This site asks a binder to cover greasy side chains without stranding the polar groups among them: methionine, leucine, valine and phenylalanine sit beside histidines, lysines and glutamates. The target is the Clostridia PTS glucose transporter subunit IIA, and the binder is a 63-residue helical minibinder. All structures and binding changes here are computed, and none has been confirmed by measurement.

Target sequence: MFNIFNKNNKVEFLAPMTGEIVKIEDVPDKVFAEKMLGDGIAINPSEGTIVAPCSGEIIQIFPTNHAVGIKTETNLELLIHIGIDTVKLNGKGFESFIEKGDKVKAGDKLIKIDLDYVKENAKSLITPLVITNMSEVDKMNKQQGSVVSGKDQVMEVIATR

Starting binder: MSKAERVLKMYEETGNLEGNFEWVMVKAAARYVEKLGDDPEKKREKFKEILELIEDDFEEVLQ

This is the structural model for those sequences.
């Protein structure tokens, strides 16, 4: 059985927001903390700009602009969910610079939020970044600590394809 | 019928959840549940539970 060759499908994910990396298990939302939507990390943000963590295509943007789906060329699908319970803000404090179908590169601006407004009116600013199709992931290596959006790596994934 | 029940029924009838961001989260939940073993009733119950936890995120899509 020949199940491993050196077909390196490594995808590096840069910080989608400037702030502090939070373990996914520490997100104050059970669906993320228990990895029911996939595995990854979160950011406790200190600035309100969200950037693309990698190259890919915007496969979805929610009408209230609080979450973004991205698909990489390596067939990884990821979700950035900005804050917790933020859908209830009905788009107030969120500005989108993207549409579904847009091609993006790591560091491209996606969404800007009024950080103080969201902090005051949502359950949490903590922002998960998860891979939603973990069957496509061979290995996931996560970072810790403080990060700058679009510059510092938060995790890397070895895709099974 | 709740939104979670409607989504569950739609998934069981079509098997196709492509098309928008809210479906991305529903697809993620479906992928998670498919790995929980072979008991279809327990999988359905767990899927419904997850859909209820994320229901607010896809409320406007289902109207």
């Amino acid at each position: 059985m020949f199940n491993i060759f050196n077909k390196n499908n490594k995808v590096e994910f840069l910080a989608p927001m400037t702030g502090e990396i939070v373990k996914i298990e520490d997100v104050p939302d059970k669906v993320f903390a228990e990895k029911m939507l996939g595995d990854g990390i979160a950011i406790n943000p200190s600035e309100g700009t969200i950037v693309a963590p990698c190259s890919g295509e915007i496969i979805q943007i929610f009408p209230t602009n609080h979450a973004v789906g991205i698909k990489t060329e390596t067939n990884l699908e990821l979700l950035i969910h900005i804050g917790i319970d933020t859908v209830k803000l009905n788009g107030k404090g969120f500005e989108s610079f993207i549409e579904k179908g847009d091609k993006v590169k790591a560091g491209d601006k996606l969404i800007k939020i009024d950080l103080d407004y969201v902090k005051e009116n949502a359950k949490s600013l903590i922002t998960p970044l998860v891979i939603t199709n973990m069957s496509e992931v061979d290995k996931m290596n996560k970072q810790q600590g403080s990060v700058v959006s679009g510059k510092d790596q938060v995790m890397e994934v070895i895709a099974t394809r | 019928m709740s939104k979670a029940e409607r989504v569950l029924k739609m998934y069981e009838e079509t098997g196709n959840l492509e098309g928008n961001f809210e479906w991305v989260m529903v697809k993620a939940a479906a992928r998670y549940v498919e790995k929980l073993g072979d008991d279809p009733e327990k999988k359905r119950e767990k899927f419904k539970e997850i859909l209820e936890l994320i229901e607010d995120d896809f409320e406007e899509v289902l109207q």

Binder helix 2 initially runs past the target's Q60, E77 and L79, while helix 3 meets the target's V31, M36 and histidines H66 and H81. Each trial is compared with the working design, the best so far.

## Trial 1

The W23S change is predicted to help binding. The binder's loop tryptophan has no steady target contact, and serine only grazes the target's Q60. Those contacts hardly explain the gain, though shedding bulk may let the loop settle. S23 joins the working design.

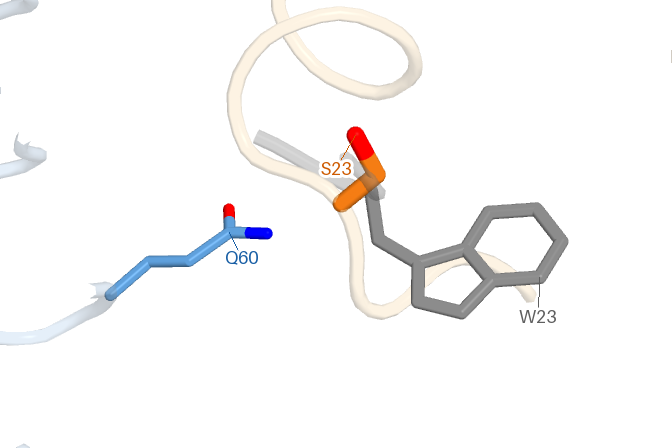
W23S near Q60, with the old side chain gray, the new one orange and target residues blue. Each close-up shows one of several predicted models, with close polar atoms joined by dashes; the discussion ignores those that don't recur across predictions.

## Trial 2

Consider I50A, which is predicted to leave binding about the same. In helix 3, isoleucine rests against the target's M36, whereas alanine just brushes it and V31. A new salt bridge from binder K46 to target E34 may compensate. I50 stays.

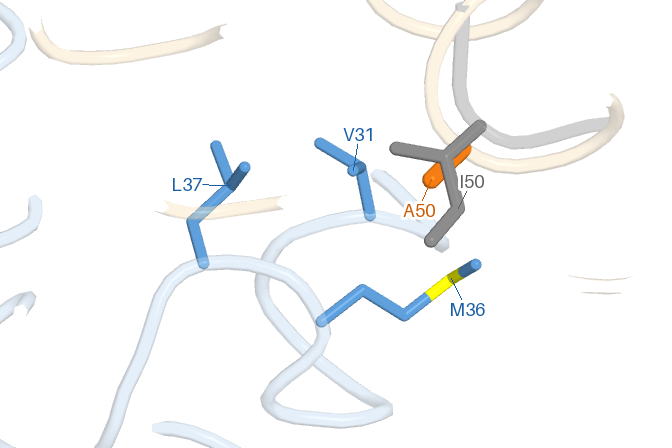
I50A with target V31, M36 and L37.

## Trial 3

Once V24A, A28V, D57R and E59M are introduced, the predicted interaction weakens sharply. No reliable bound structure emerges. Binder V24 loses carbon that touched the target's I59, Q60 and L79, while arginine replaces an aspartate hydrogen-bonded to the target's H66 and H81. Either could be costly, but neither is isolated.

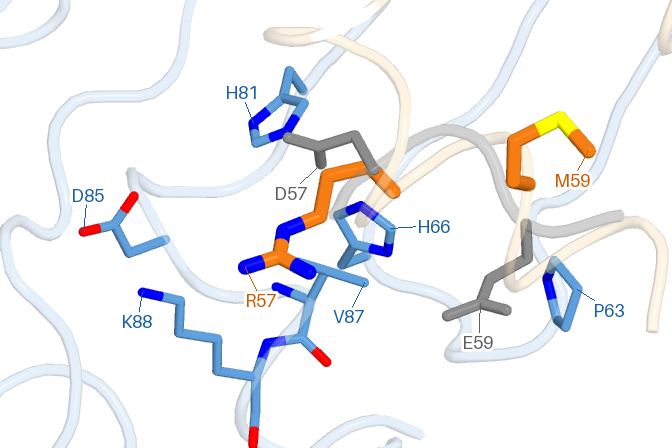
D57R and E59M laid onto the earlier pose, near target P63, H66, H81 and V87.

## Trial 4

With E22Q, S23F, M25I and K27M, predicted affinity falls far below the working design's. The binder cannot be placed with confidence. Possible causes include losing K27's salt bridge to the target's E77, and swapping flexible M25, which lies against the target's F62, L79 and H81, for a branched residue.

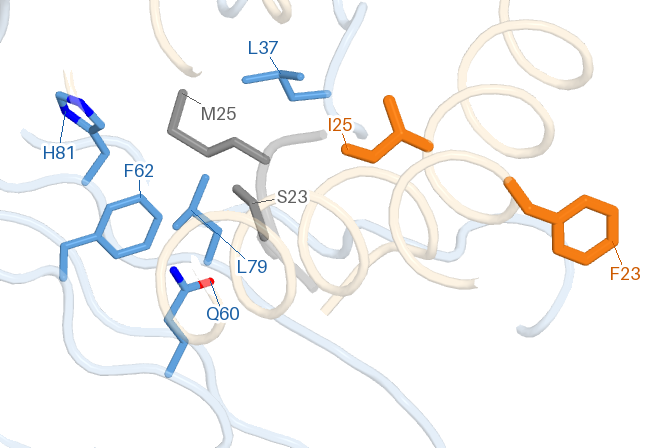
S23F and M25I laid onto the earlier pose, near target Q60, F62, L79 and H81.

## Trial 5

The Y32V, L53V, D56N and D57N changes are predicted to hurt binding badly. The bound arrangement becomes uncertain. Valine offers less surface than tyrosine to the target's K35 and M36, and asparagine keeps D57's shape but drops its charge beside the target's histidines. Their separate effects are unknown.

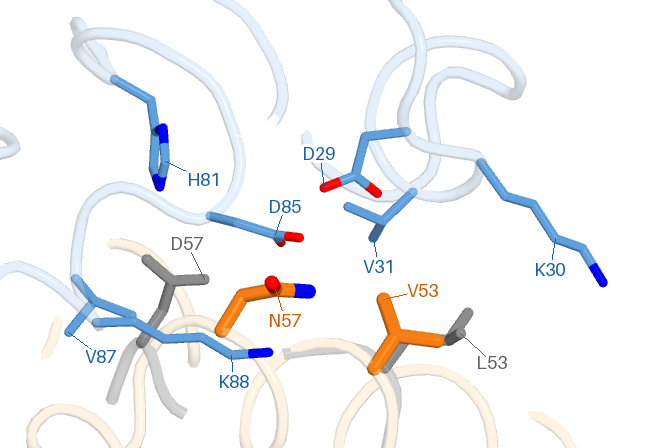
D57N and L53V laid onto the earlier pose, near target K30, V31, H81 and V87.

## Trial 6

Consider V24P, R31W, I54M and D57R, which together greatly worsen predicted binding. The binder shifts. Proline, lacking an amide hydrogen, loses V24's backbone hydrogen bond to the target's Q60, and tryptophan gives up R31's salt bridge to the target's E77. R57 pairs with the target's D29, apparently too little compensation.

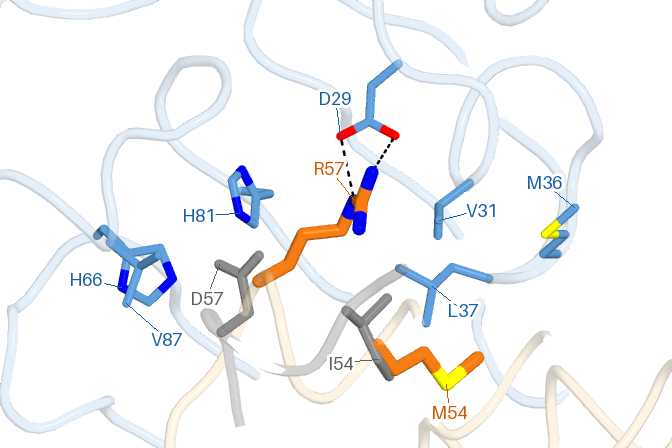
D57R and I54M with target D29, V31, L37, H66 and H81.

## Trial 7

Once Y32N, I50F and F58L are introduced, the modelled interaction becomes much weaker. N32 trades tyrosine's packing for a hydrogen bond to the target's M36 backbone, F50 reaches the target's L37, and L58 stays off the interface. Binder E49 also loses its salt bridge to target K30, suggesting a wider disturbance.

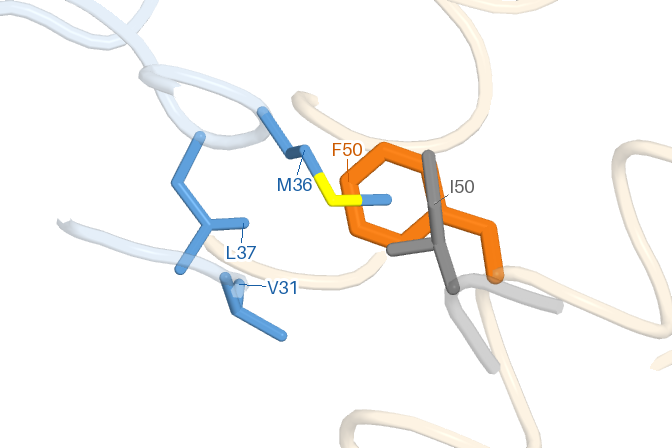
I50F with target V31, M36 and L37.

## Trial 8

For V24S, predicted affinity drops relative to the working design. Serine keeps the backbone hydrogen bond to the target's Q60 and adds another to that residue, but loses valine's packing against the target's I59, Q60 and L79. Nonpolar contact seems worth more at this spot in helix 2.

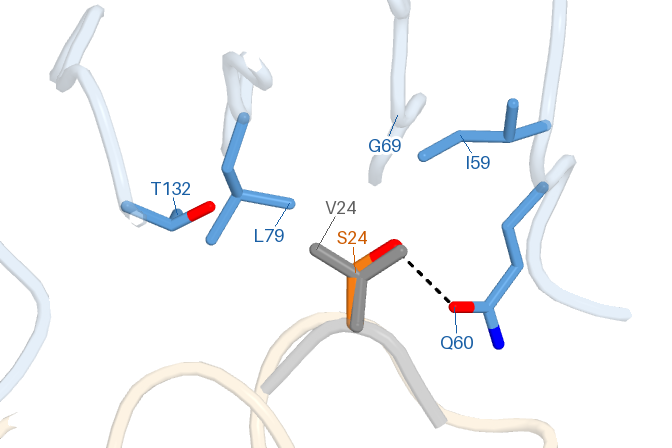
V24S with target I59, Q60 and L79.

## Trial 9

The R6E, V24I, A28G and E60V changes are predicted to help binding. I24 keeps the backbone bond to the target's Q60 and contacts the target's F62, L79 and T132. G28 may allow a closer approach, V60 gains contact with the target's V87, and E6 stays clear. Better nonpolar fit is plausible, though this trial cannot divide the credit. All four are carried forward.

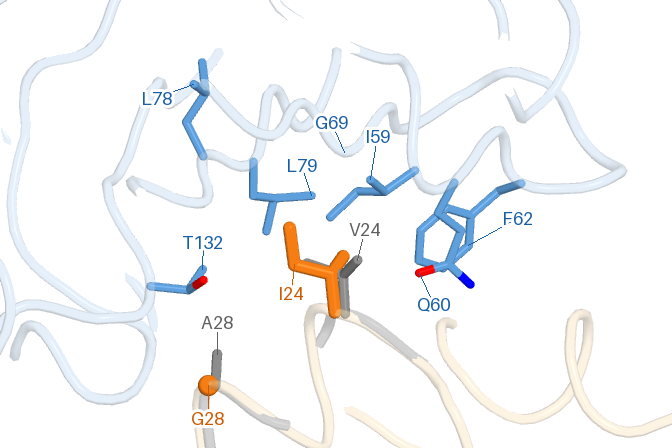
V24I and A28G with target Q60, F62, L79 and T132.

## Trial 10

Consider D38L, which leaves predicted binding essentially alone. Neither side chain at this binder loop position makes steady target contact, which probably explains why removing a charge matters so little. The working design is unchanged.

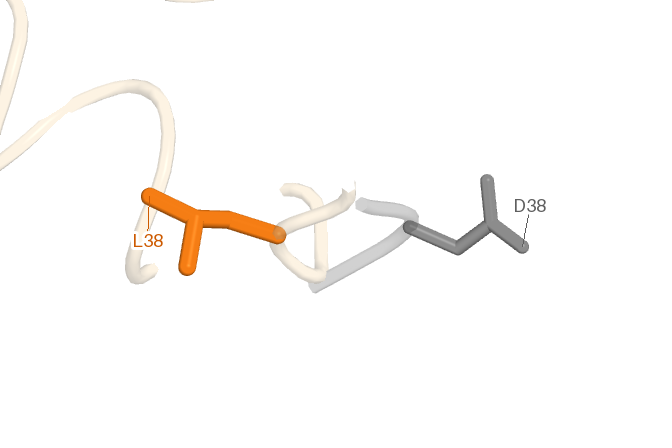
D38L, with the old binder laid onto the new pose and no target residue close enough to draw.

## Trial 11

Once V61L is introduced, the predicted interaction persists much as before. Both residues lean on the target's F62 from the end of helix 3, so the extra carbon apparently adds little. V61 stays.

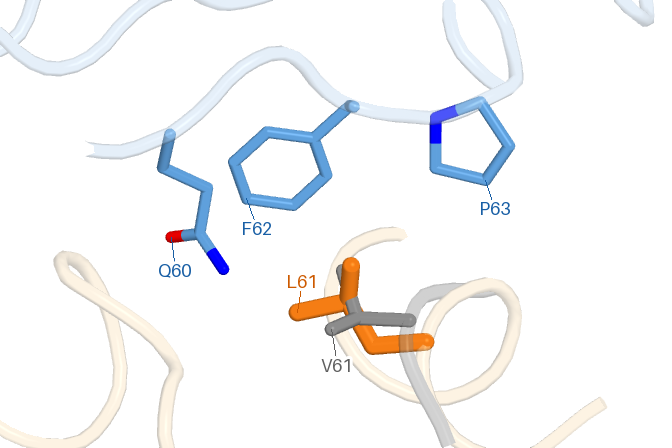
V61L with target Q60, F62 and P63.

## Trial 12

With K35A, predicted affinity stays near the working design's. The binder's lysine only skims the target's M134 and S135, and alanine makes no steady contact, so there seems little to lose. The mutation is not kept.

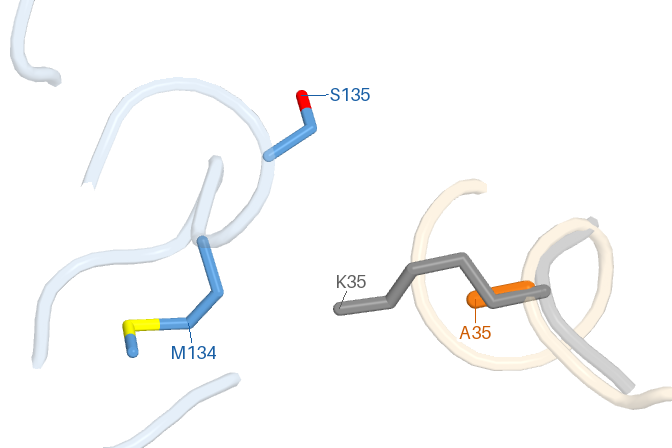
K35A with target M134 and S135.

## Trial 13

The V60E change is predicted to hurt binding. Restoring glutamate swaps contact with the target's V87 for contact with its P63. This reversal isolates valine's contribution and suggests that the patch prefers a nonpolar partner to a carboxylate. V60 stays.

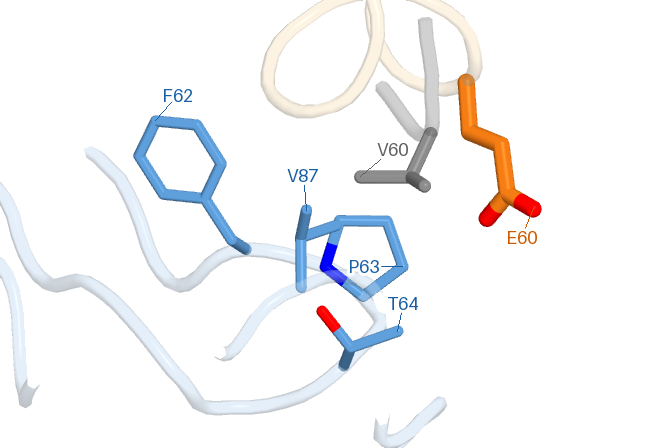
V60E with target F62, P63, T64 and V87.

## Trial 14

Consider I24H, A29W and K35W, which are expected to worsen binding severely. No dependable complex is obtained. Histidine puts a polar ring where isoleucine met the target's F62 and L79, and W29 may crowd the target's M36 and L37, which alanine lightly touched. The cause remains unresolved.

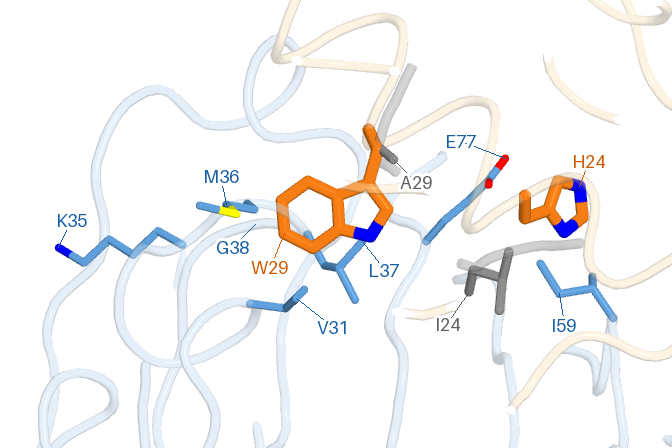
I24H and A29W laid onto the earlier pose, near target M36, L37, I59 and E77.

## Trial 15

Once M25Q, K27E and R31E are introduced, the predicted interaction weakens. Both charge reversals remove salt bridges to the target's E77, and Q25 loses methionine's contact with the target's F62 and H81. E31 hydrogen-bonds to the target's S135, which seemingly cannot offset the combined losses.

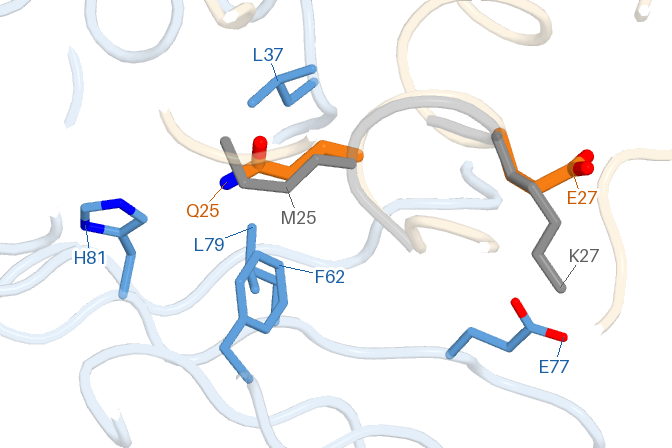
M25Q and K27E with target L37, F62, E77, L79 and H81.

## Trial 16

With D38L, F58L and V61A, predicted affinity improves over the working design. L38 and L58 make no steady target contact, and A61 still touches the target's F62. Binder I24 trades the target's F62 for E77 and L78, while binder M25 loses some packing. These contacts do not clearly explain the gain, and D38L alone was neutral. All three are carried forward.

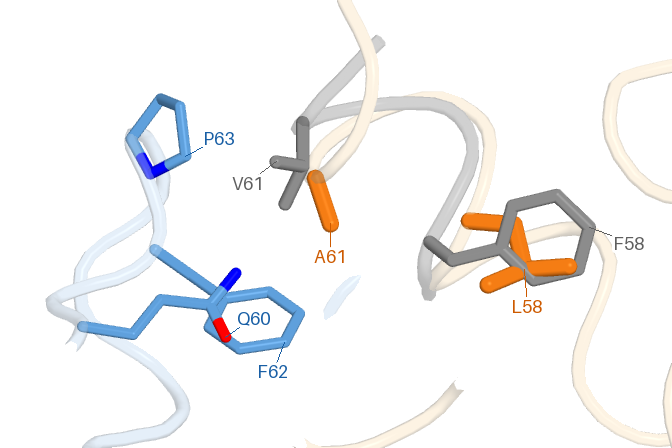
V61A and F58L with target Q60, F62 and P63.

## Trial 17

The A29R, R31E, Y32F and V60A changes are predicted to hurt binding greatly. R29 reaches the target's L37, but E31 forfeits arginine's bonds to the target's E77 and T132. F32 loses the target's K35, and A60 only grazes the target's P63, T64 and V87, which valine covered. These losses probably add up.

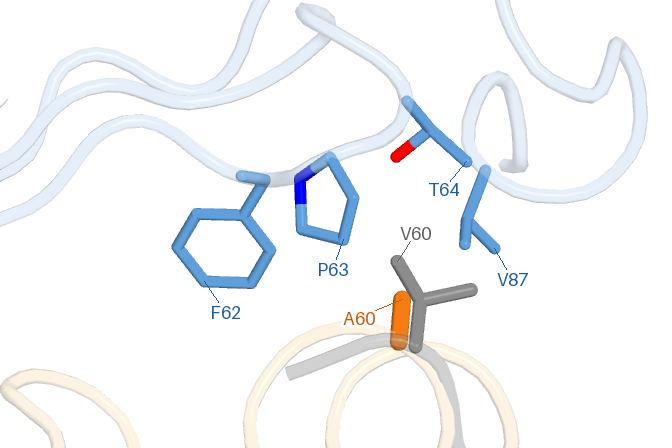
V60A with target F62, P63, T64 and V87.

## What the target wants

The best design comes from trial 16 and is predicted to bind far better than the start, with a confidently modelled interface. It carries R6E, W23S, V24I, A28G, D38L, F58L, E60V and V61A.

Final binder: MSKAEEVLKMYEETGNLEGNFESIMVKGAARYVEKLGLDPEKKREKFKEILELIEDDLEVALQ

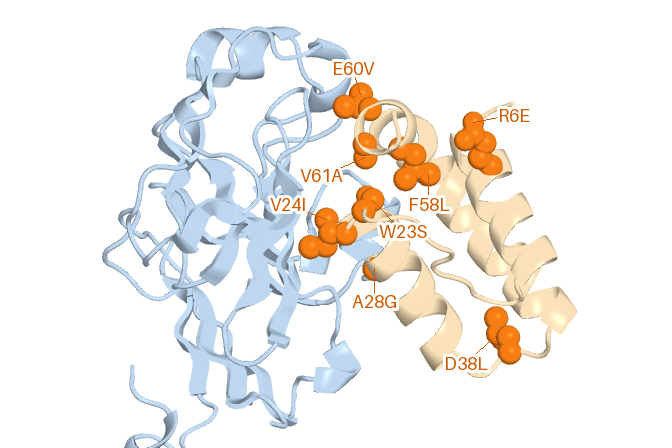
The final complex, with the target pale blue, the binder pale orange and side chains that differ from the start as orange spheres.

The predictions favor branched nonpolar side chains at binder positions 24 and 60: isoleucine against the target's L79 and T132, with a backbone bond to Q60, and valine against the target's P63, T64 and V87. Single mutations argue against serine at 24 and glutamate at 60, and favor serine over tryptophan at 23.

On weaker evidence from grouped mutations, they favor keeping binder M25 against target F62 and H81, binder R31 paired with target E77, binder Y32 over target K35 and M36, and binder D57 bonded to the target's histidines. Binder E22, E49 and D56 also form modelled salt bridges with target K100, K30 and K88, though none is tested alone.

Binder positions 35, 38, 50 and 61 tolerate the single substitutions tried. The predictions discourage acids facing the target's E77, large side chains at binder position 29, and giving up nonpolar packing for an extra hydrogen bond.